A nanobody against the N-terminal domain of an RsbU phosphatase

The target is a protein from Actinomycetes annotated as containing the N-terminal domain of the phosphoserine phosphatase RsbU, and the sequence used here may represent just one domain.

Target sequence: MSELDDLARSYRVGFLRYLARHEESALASGYELGRSAVVEGLSLLELARVHHEVLLEALQRTPAEDLAAVATGASEFLLEVLATYDMAQRGFRPG

The binder is a nanobody of 113 residues, numbered sequentially rather than by an antibody scheme.

Starting sequence: QVQLVESGGGLVQPGRSLRLSCAASGYNIGNARVAWYRQAPGKQRELVASILILGITRYADSVKGRFTISRDNGKNTVYLQMNSLKPEDTAVYYCNVGVRGYWGQGTQVTVSS

Folding the sequences together gives this model.
């Protein structure tokens, strides 16, 4: 059973794509990750662990002068995932 | 229920300015990335400007230096200040809250002599 493994792979792909190009399509994958996490019942703590592992790996490969920019981009991606997750949970009420 | 109402479009001469507004209800726009898109007849909808949750702004190359996106959380409203308008800016402008989230119905901007 690998919902967490699937989440981790998708998160890593979307995160790294966003850091490389800052495109709206990469943010859209963050939206889809948040919706999937809600549907599959994955905890925010599991998502936070995945984020930490991917972020640490990215920062370790980043020159010192670029660390602030990479950390900011990482926060942008994470906040999009969390905002979409938050919207999905609040929007579960029948209309 | 989330509703977005764009306003401020119209017919203007080249070189003039317009300010578009997107008033939101049912959702706090400070908790989402907000963007303006535009679509000219026969063309694909394109991103014009975005403002992210942390306040970072991004612009299409064709509008950099002329357009400014801003957000007023107290009025739950996002703005697009459009200066030095060109005929190529003629389009329907749409407000978008949340990536793949909510859309307004659009407001027409026409730049013509």

The site is largely helical and draws on two stretches of the target, Tyr18 to Glu32 and Thr72 to Gly95, which mix charged and nonpolar side chains. All structures and binding effects described here, however reasonable they look, are computed rather than measured. Each design is made from, and compared with, the best so far, called the working design.

The first design carries R33H/L52K/L54I, changing CDR1 and CDR2. The starting nanobody cannot be placed reliably on the target, so the old residues have no assignable partners. The predicted effect is negative. The variant's placement is also uncertain, leaving no contacts to explain why.

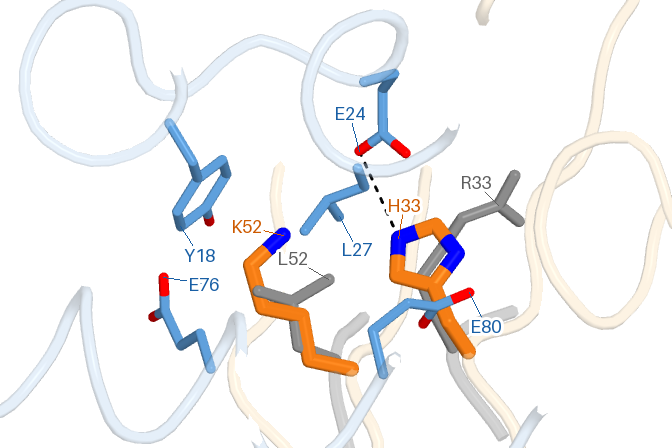
L52K and R33H near target Tyr18, Glu24, Leu27, Glu76 and Glu80, with old side chains gray, new ones orange and target residues blue. Each close-up shows one of several predicted models, with close polar atoms joined by dashes; only those that persist from model to model count as bonds in the text.

Y27F/L52E/I56L removes a hydroxyl from CDR1, and adds an acid and reshapes a nonpolar side chain in CDR2, again at positions without known partners. This is a poorer predicted binder. Its orientation is unresolved, and no one substitution can be blamed.

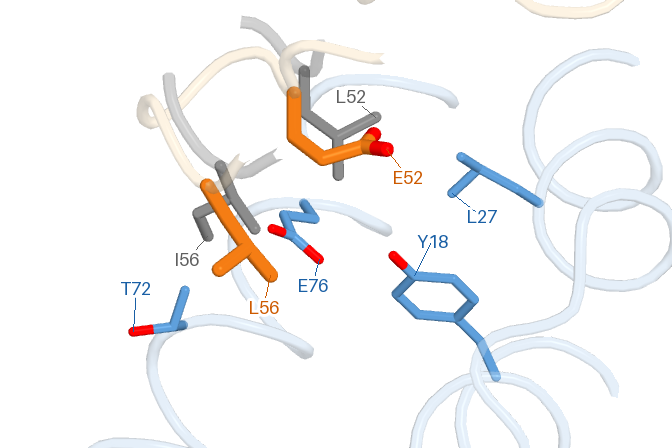
L52E and I56L near target Tyr18, Leu27, Thr72 and Glu76.

L54I alone moves a side-chain branch closer to the CDR2 backbone. It is predicted to be damaging. No dependable complex emerges, but since size and polarity are preserved, shape may matter here.

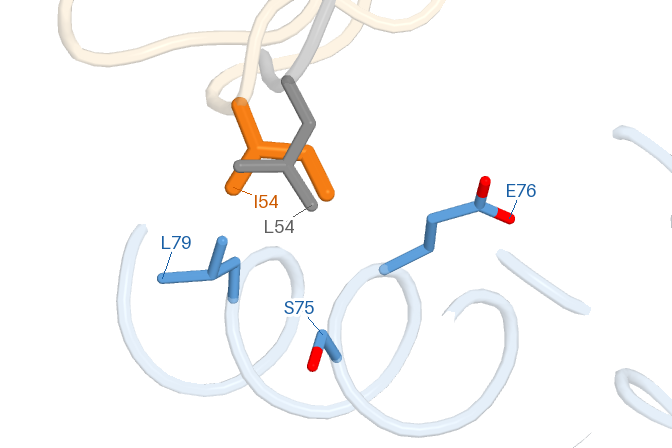
L54I near target Ser75, Glu76 and Leu79.

R33I/L52H/R58T removes two positive charges from the binder and replaces a leucine with a polar ring. The predicted effect is negative, and the model is too uncertain to supply a reason.

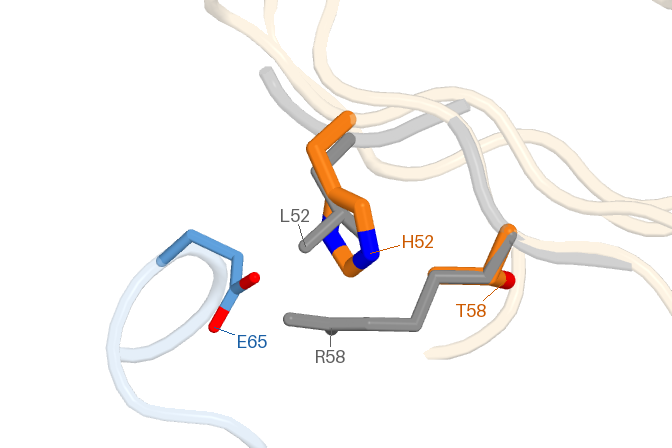
R58T and L52H with target Glu65, the old binder laid onto the new pose.

R33Y exchanges the CDR1 arginine for a neutral aromatic residue, giving a poorer predicted binder. The lost charge could matter against an acidic target, although no reliable contacts support the idea.

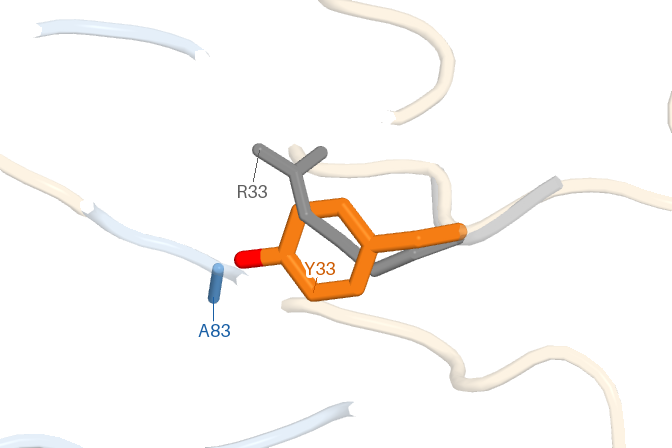
R33Y with target Ala83, the old binder laid onto the new pose.

V99A trims two methyl groups from CDR3. It is predicted to be tolerated, with no clear change and still no settled binding mode. The starting sequence remains the working design.

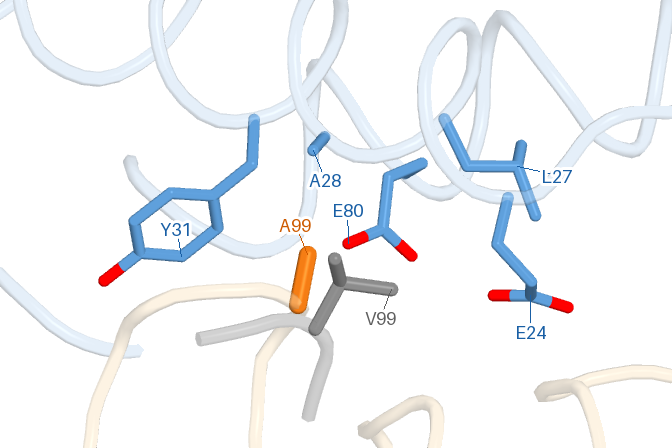
V99A near target Glu24, Leu27, Ala28, Tyr31 and Glu80.

I56T/G98L puts a hydroxyl into CDR2 and a nonpolar side chain into CDR3, where neither old residue has a defined partner. The pair is predicted to be advantageous and is carried forward. An interface can now be described: binder Thr56 hydrogen-bonds to target Glu76, while binder Leu98 rests against target Ala83 and Met87. Threonine offers a donor that isoleucine lacks, and leucine can cover a nonpolar patch that glycine cannot. Either or both may account for the gain.

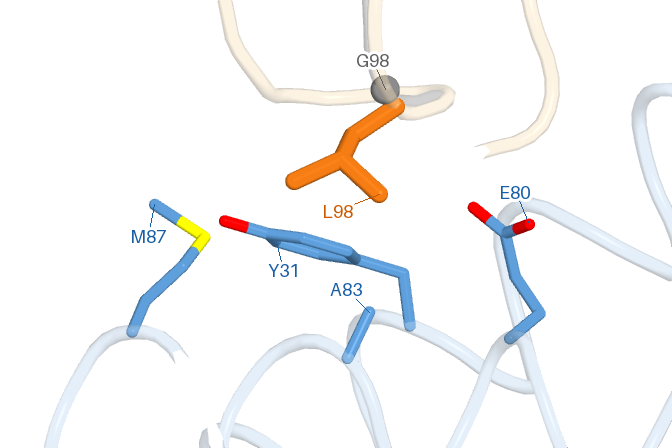
G98L near target Tyr31, Glu80, Ala83 and Met87.

Next comes V34T/V99N/Y102W. Binder Val34 has no lasting contact with the target. Its Val99 lies against target Leu27, Ala28 and Glu80, with a backbone hydrogen bond to the last, and its Tyr102 only grazes target Met87. The variant is a better predicted binder and becomes the working design.

Binder Thr34 still makes no steady contact, but Asn99 meets target Tyr31 and hydrogen-bonds to Glu80, and Trp102 settles against target Met87. A broad indole plausibly suits the flexible methionine side chain, although no substitution is tested alone. Elsewhere, binder Arg33 gains target Leu27 and a salt bridge to Glu80, and binder Arg100 exchanges its salt bridge to target Glu32 for contact with Met87. Binder Leu47 and Leu98 lose their packing against target Glu24 and Met87, respectively.

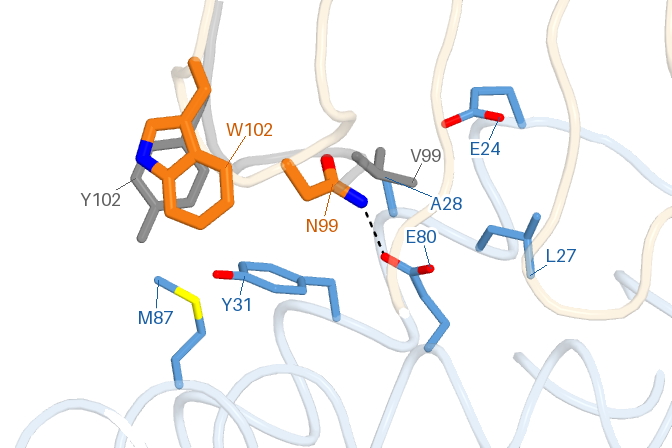
V99N and Y102W near target Glu24, Leu27, Ala28, Tyr31, Glu80 and Met87.

Y27Q/L54T/T56N alters binder Tyr27, which hydrogen-bonds to target Asp86; Leu54, which sits against target Ser75 and Leu79; and Thr56, which bonds to target Glu76. The predicted effect is strongly negative, and the complex loses its defined arrangement. Glutamine and asparagine can still donate hydrogen bonds, but with different geometry, and threonine offers less nonpolar surface than leucine. Any of these differences could contribute.

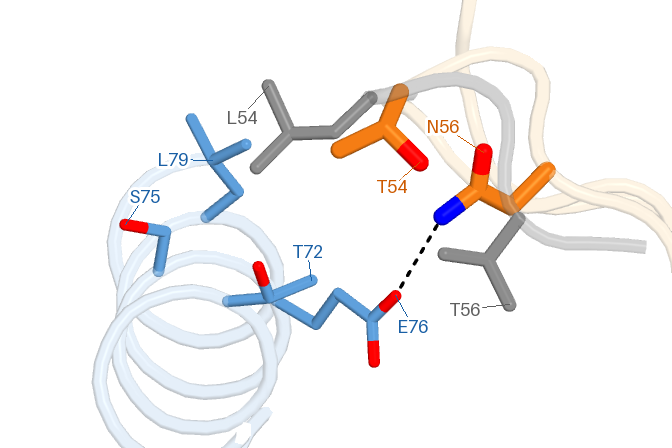
L54T and T56N near target Thr72, Ser75, Glu76 and Leu79.

In R58M/N99K, the outgoing arginine hydrogen-bonds to target Tyr18, leans on His22 and forms a salt bridge with Glu76, while the outgoing asparagine touches target Tyr31 and bonds to Glu80. The result is a poorer predicted binder with no trustworthy placement. Methionine cannot reproduce arginine's polar interactions, a possible cause, though the lysine may share responsibility.

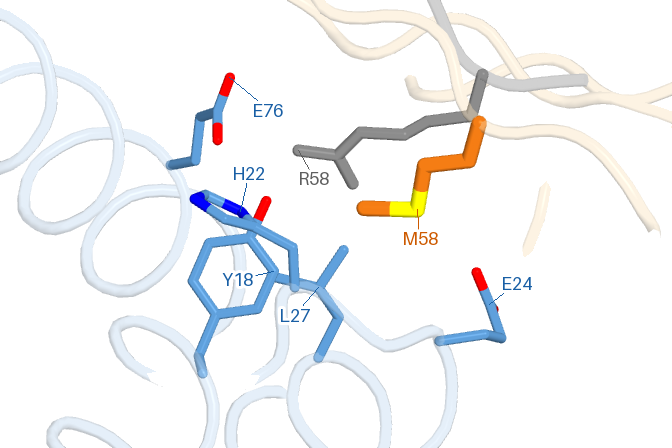
R58M near target Tyr18, His22, Glu24, Leu27 and Glu76.

R33Y/N99P replaces the same asparagine along with binder Arg33, which pairs with target Glu24 and Glu80 and lies against Leu27. It is predicted to be severely damaging, and the binding mode becomes uncertain. Tyrosine cannot form salt bridges, while proline restricts the loop and has no hydrogen-bond donor, so both may contribute.

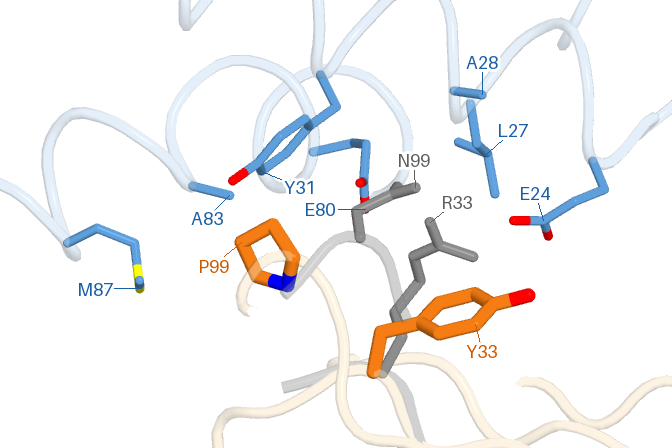
N99P and R33Y near target Glu24, Leu27, Tyr31 and Glu80, the variant laid onto the earlier design's pose.

L54F/R58K/N99D changes the binder residues facing target Ser75 and Leu79, target Tyr18, His22 and Glu76, and target Tyr31 and Glu80, in that order. This is a much poorer predicted binder, again without a reliable orientation. Aspartate may be repelled by target Glu80, lysine has fewer donors than arginine, and phenylalanine is bulkier than leucine, but these effects cannot be separated.

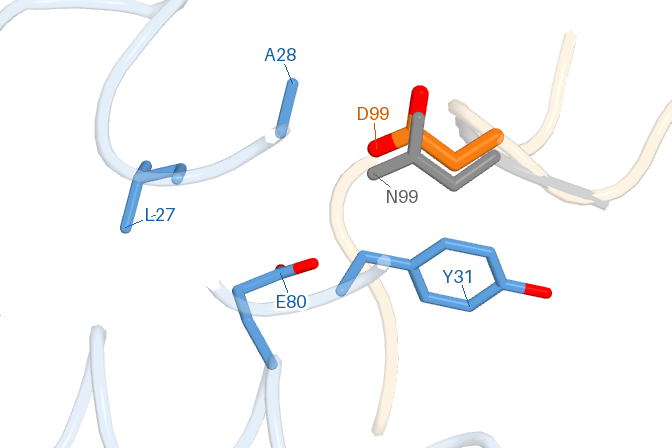
N99D near target Leu27, Ala28, Tyr31 and Glu80.

R33G/L98F/N99L removes the binder arginine that bridges target Glu24 and Glu80, enlarges a leucine that now only brushes target Glu24, and replaces the asparagine bonded to target Glu80. The predicted effect is heavily negative. No new contacts can be assigned, but stripping polar partners from two target carboxylates is a plausible cost.

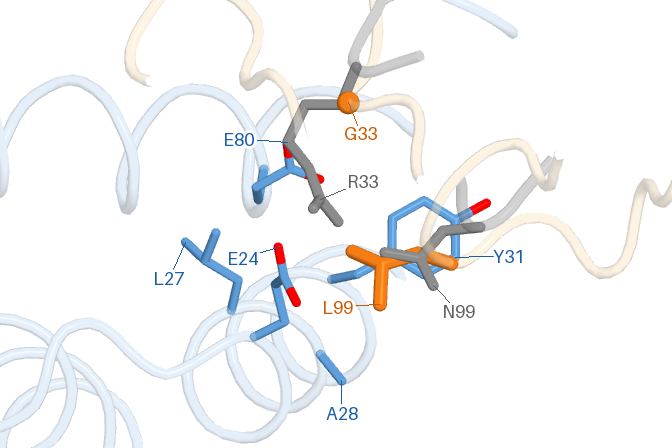
N99L and R33G near target Glu24, Leu27, Ala28, Tyr31 and Glu80.

R58Y changes only the binder arginine that engages target Tyr18, His22 and Glu76. It is predicted to be damaging. The tyrosine hydrogen-bonds to target Tyr18 and the backbone of His22, and nestles against both residues. Binder Leu47 and Ser50 also gain target Glu24, and binder Leu52 gains target Leu27. The salt bridge to target Glu76 disappears, however, suggesting that the charge is worth more than the added contacts.

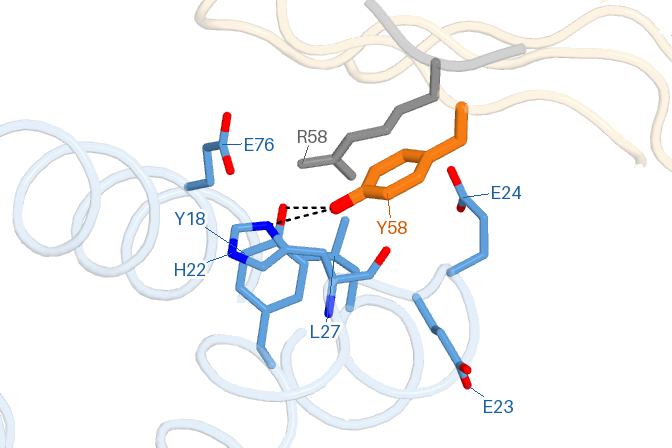
R58Y near target Tyr18, His22, Glu23, Glu24, Leu27 and Glu76.

L98N puts a small polar amide in place of the CDR3 leucine that skims target Glu24. The variant is a far better predicted binder and becomes the working design. Binder Asn98 makes only glancing contact with target Tyr31, Ala83 and Met87. Binder Leu47 now lies against target Glu24, Ser50 hydrogen-bonds to that glutamate, and binder Leu52 meets target Leu27. Meanwhile binder Arg33 loses target Leu27, and both it and Asn99 give up their bonds to target Glu80.

The contacts do not readily explain so large a gain, especially as the same additions accompany R58Y. Perhaps asparagine suits the loop conformation or the polar surroundings better than a leucine that is doing little packing.

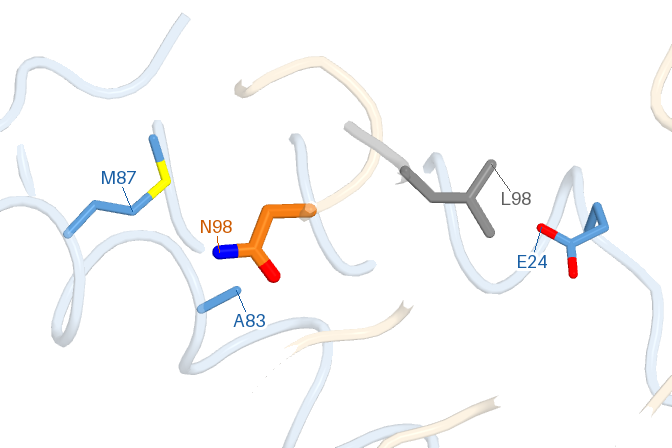
L98N near target Glu24, Ala83 and Met87.

L54F, this time alone, enlarges the binder leucine lying against target Ser75 and Leu79. It is predicted to be strongly damaging. Phenylalanine keeps both partners and binder Asn98 moves closer to target Ala83, but binder Val2 and Tyr27 lose target Phe92, and binder Arg58 loses its salt bridge to target Glu76. The rigid ring probably shifts the whole nanobody. Together with L54I, this suggests a preference for leucine's particular shape.

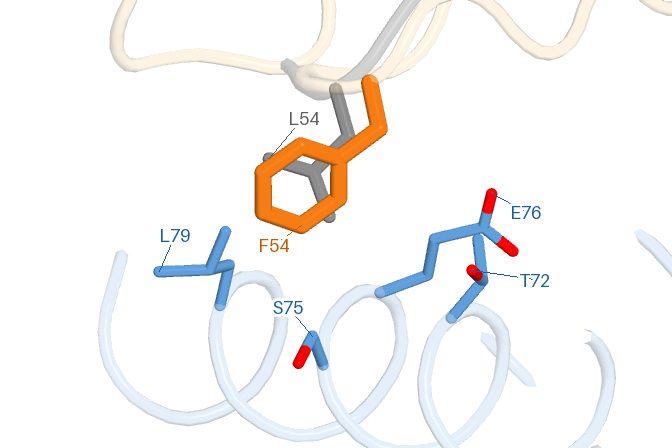
L54F near target Thr72, Ser75, Glu76 and Leu79.

The best design overall is the one produced by L98N, which carries V34T/I56T/G98N/V99N/Y102W relative to the start. It is a far better predicted binder than the starting nanobody, although its modelled interface is only moderately certain.

Final sequence: QVQLVESGGGLVQPGRSLRLSCAASGYNIGNARTAWYRQAPGKQRELVASILILGTTRYADSVKGRFTISRDNGKNTVYLQMNSLKPEDTAVYYCNVNNRGWWGQGTQVTVSS

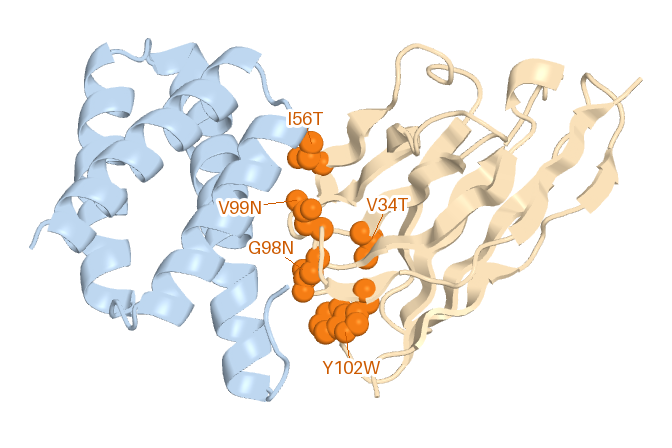
The final complex, with the target pale blue, the binder pale orange and side chains that differ from the start as orange spheres.

The predictions favor a binder that meets this target's acidic residues with positive charges and hydrogen-bond donors. Binder Arg58 and Thr56 engage target Glu76, with the arginine also reaching Tyr18 and His22. Binder Arg33 and Ser50 engage target Glu24, and binder Arg100 pairs with target Glu32. Nonpolar contact comes from binder Leu52 against target Leu27, binder Ile53 and Leu54 against target Leu79, and binder Asn99 and Arg100 against the ring of target Tyr31. Large aromatics suit the far end of the site, where binder Trp102 covers target Met87 and Phe92, and binder Tyr27 contacts target Arg90 and Phe92 while bonding to Asp86. Several of these roles rest on the modelled structure rather than on isolated substitutions.

The single substitutions favor arginine over tyrosine at binder positions 33 and 58, leucine over isoleucine or phenylalanine at 54, and asparagine over leucine at 98. Lysine, proline, aspartate and leucine at 99 appear only in combinations predicted to be damaging, so the case against each is weaker. The changes most clearly to avoid are removing the charge at 33 or 58 and adding aromatic bulk at 54.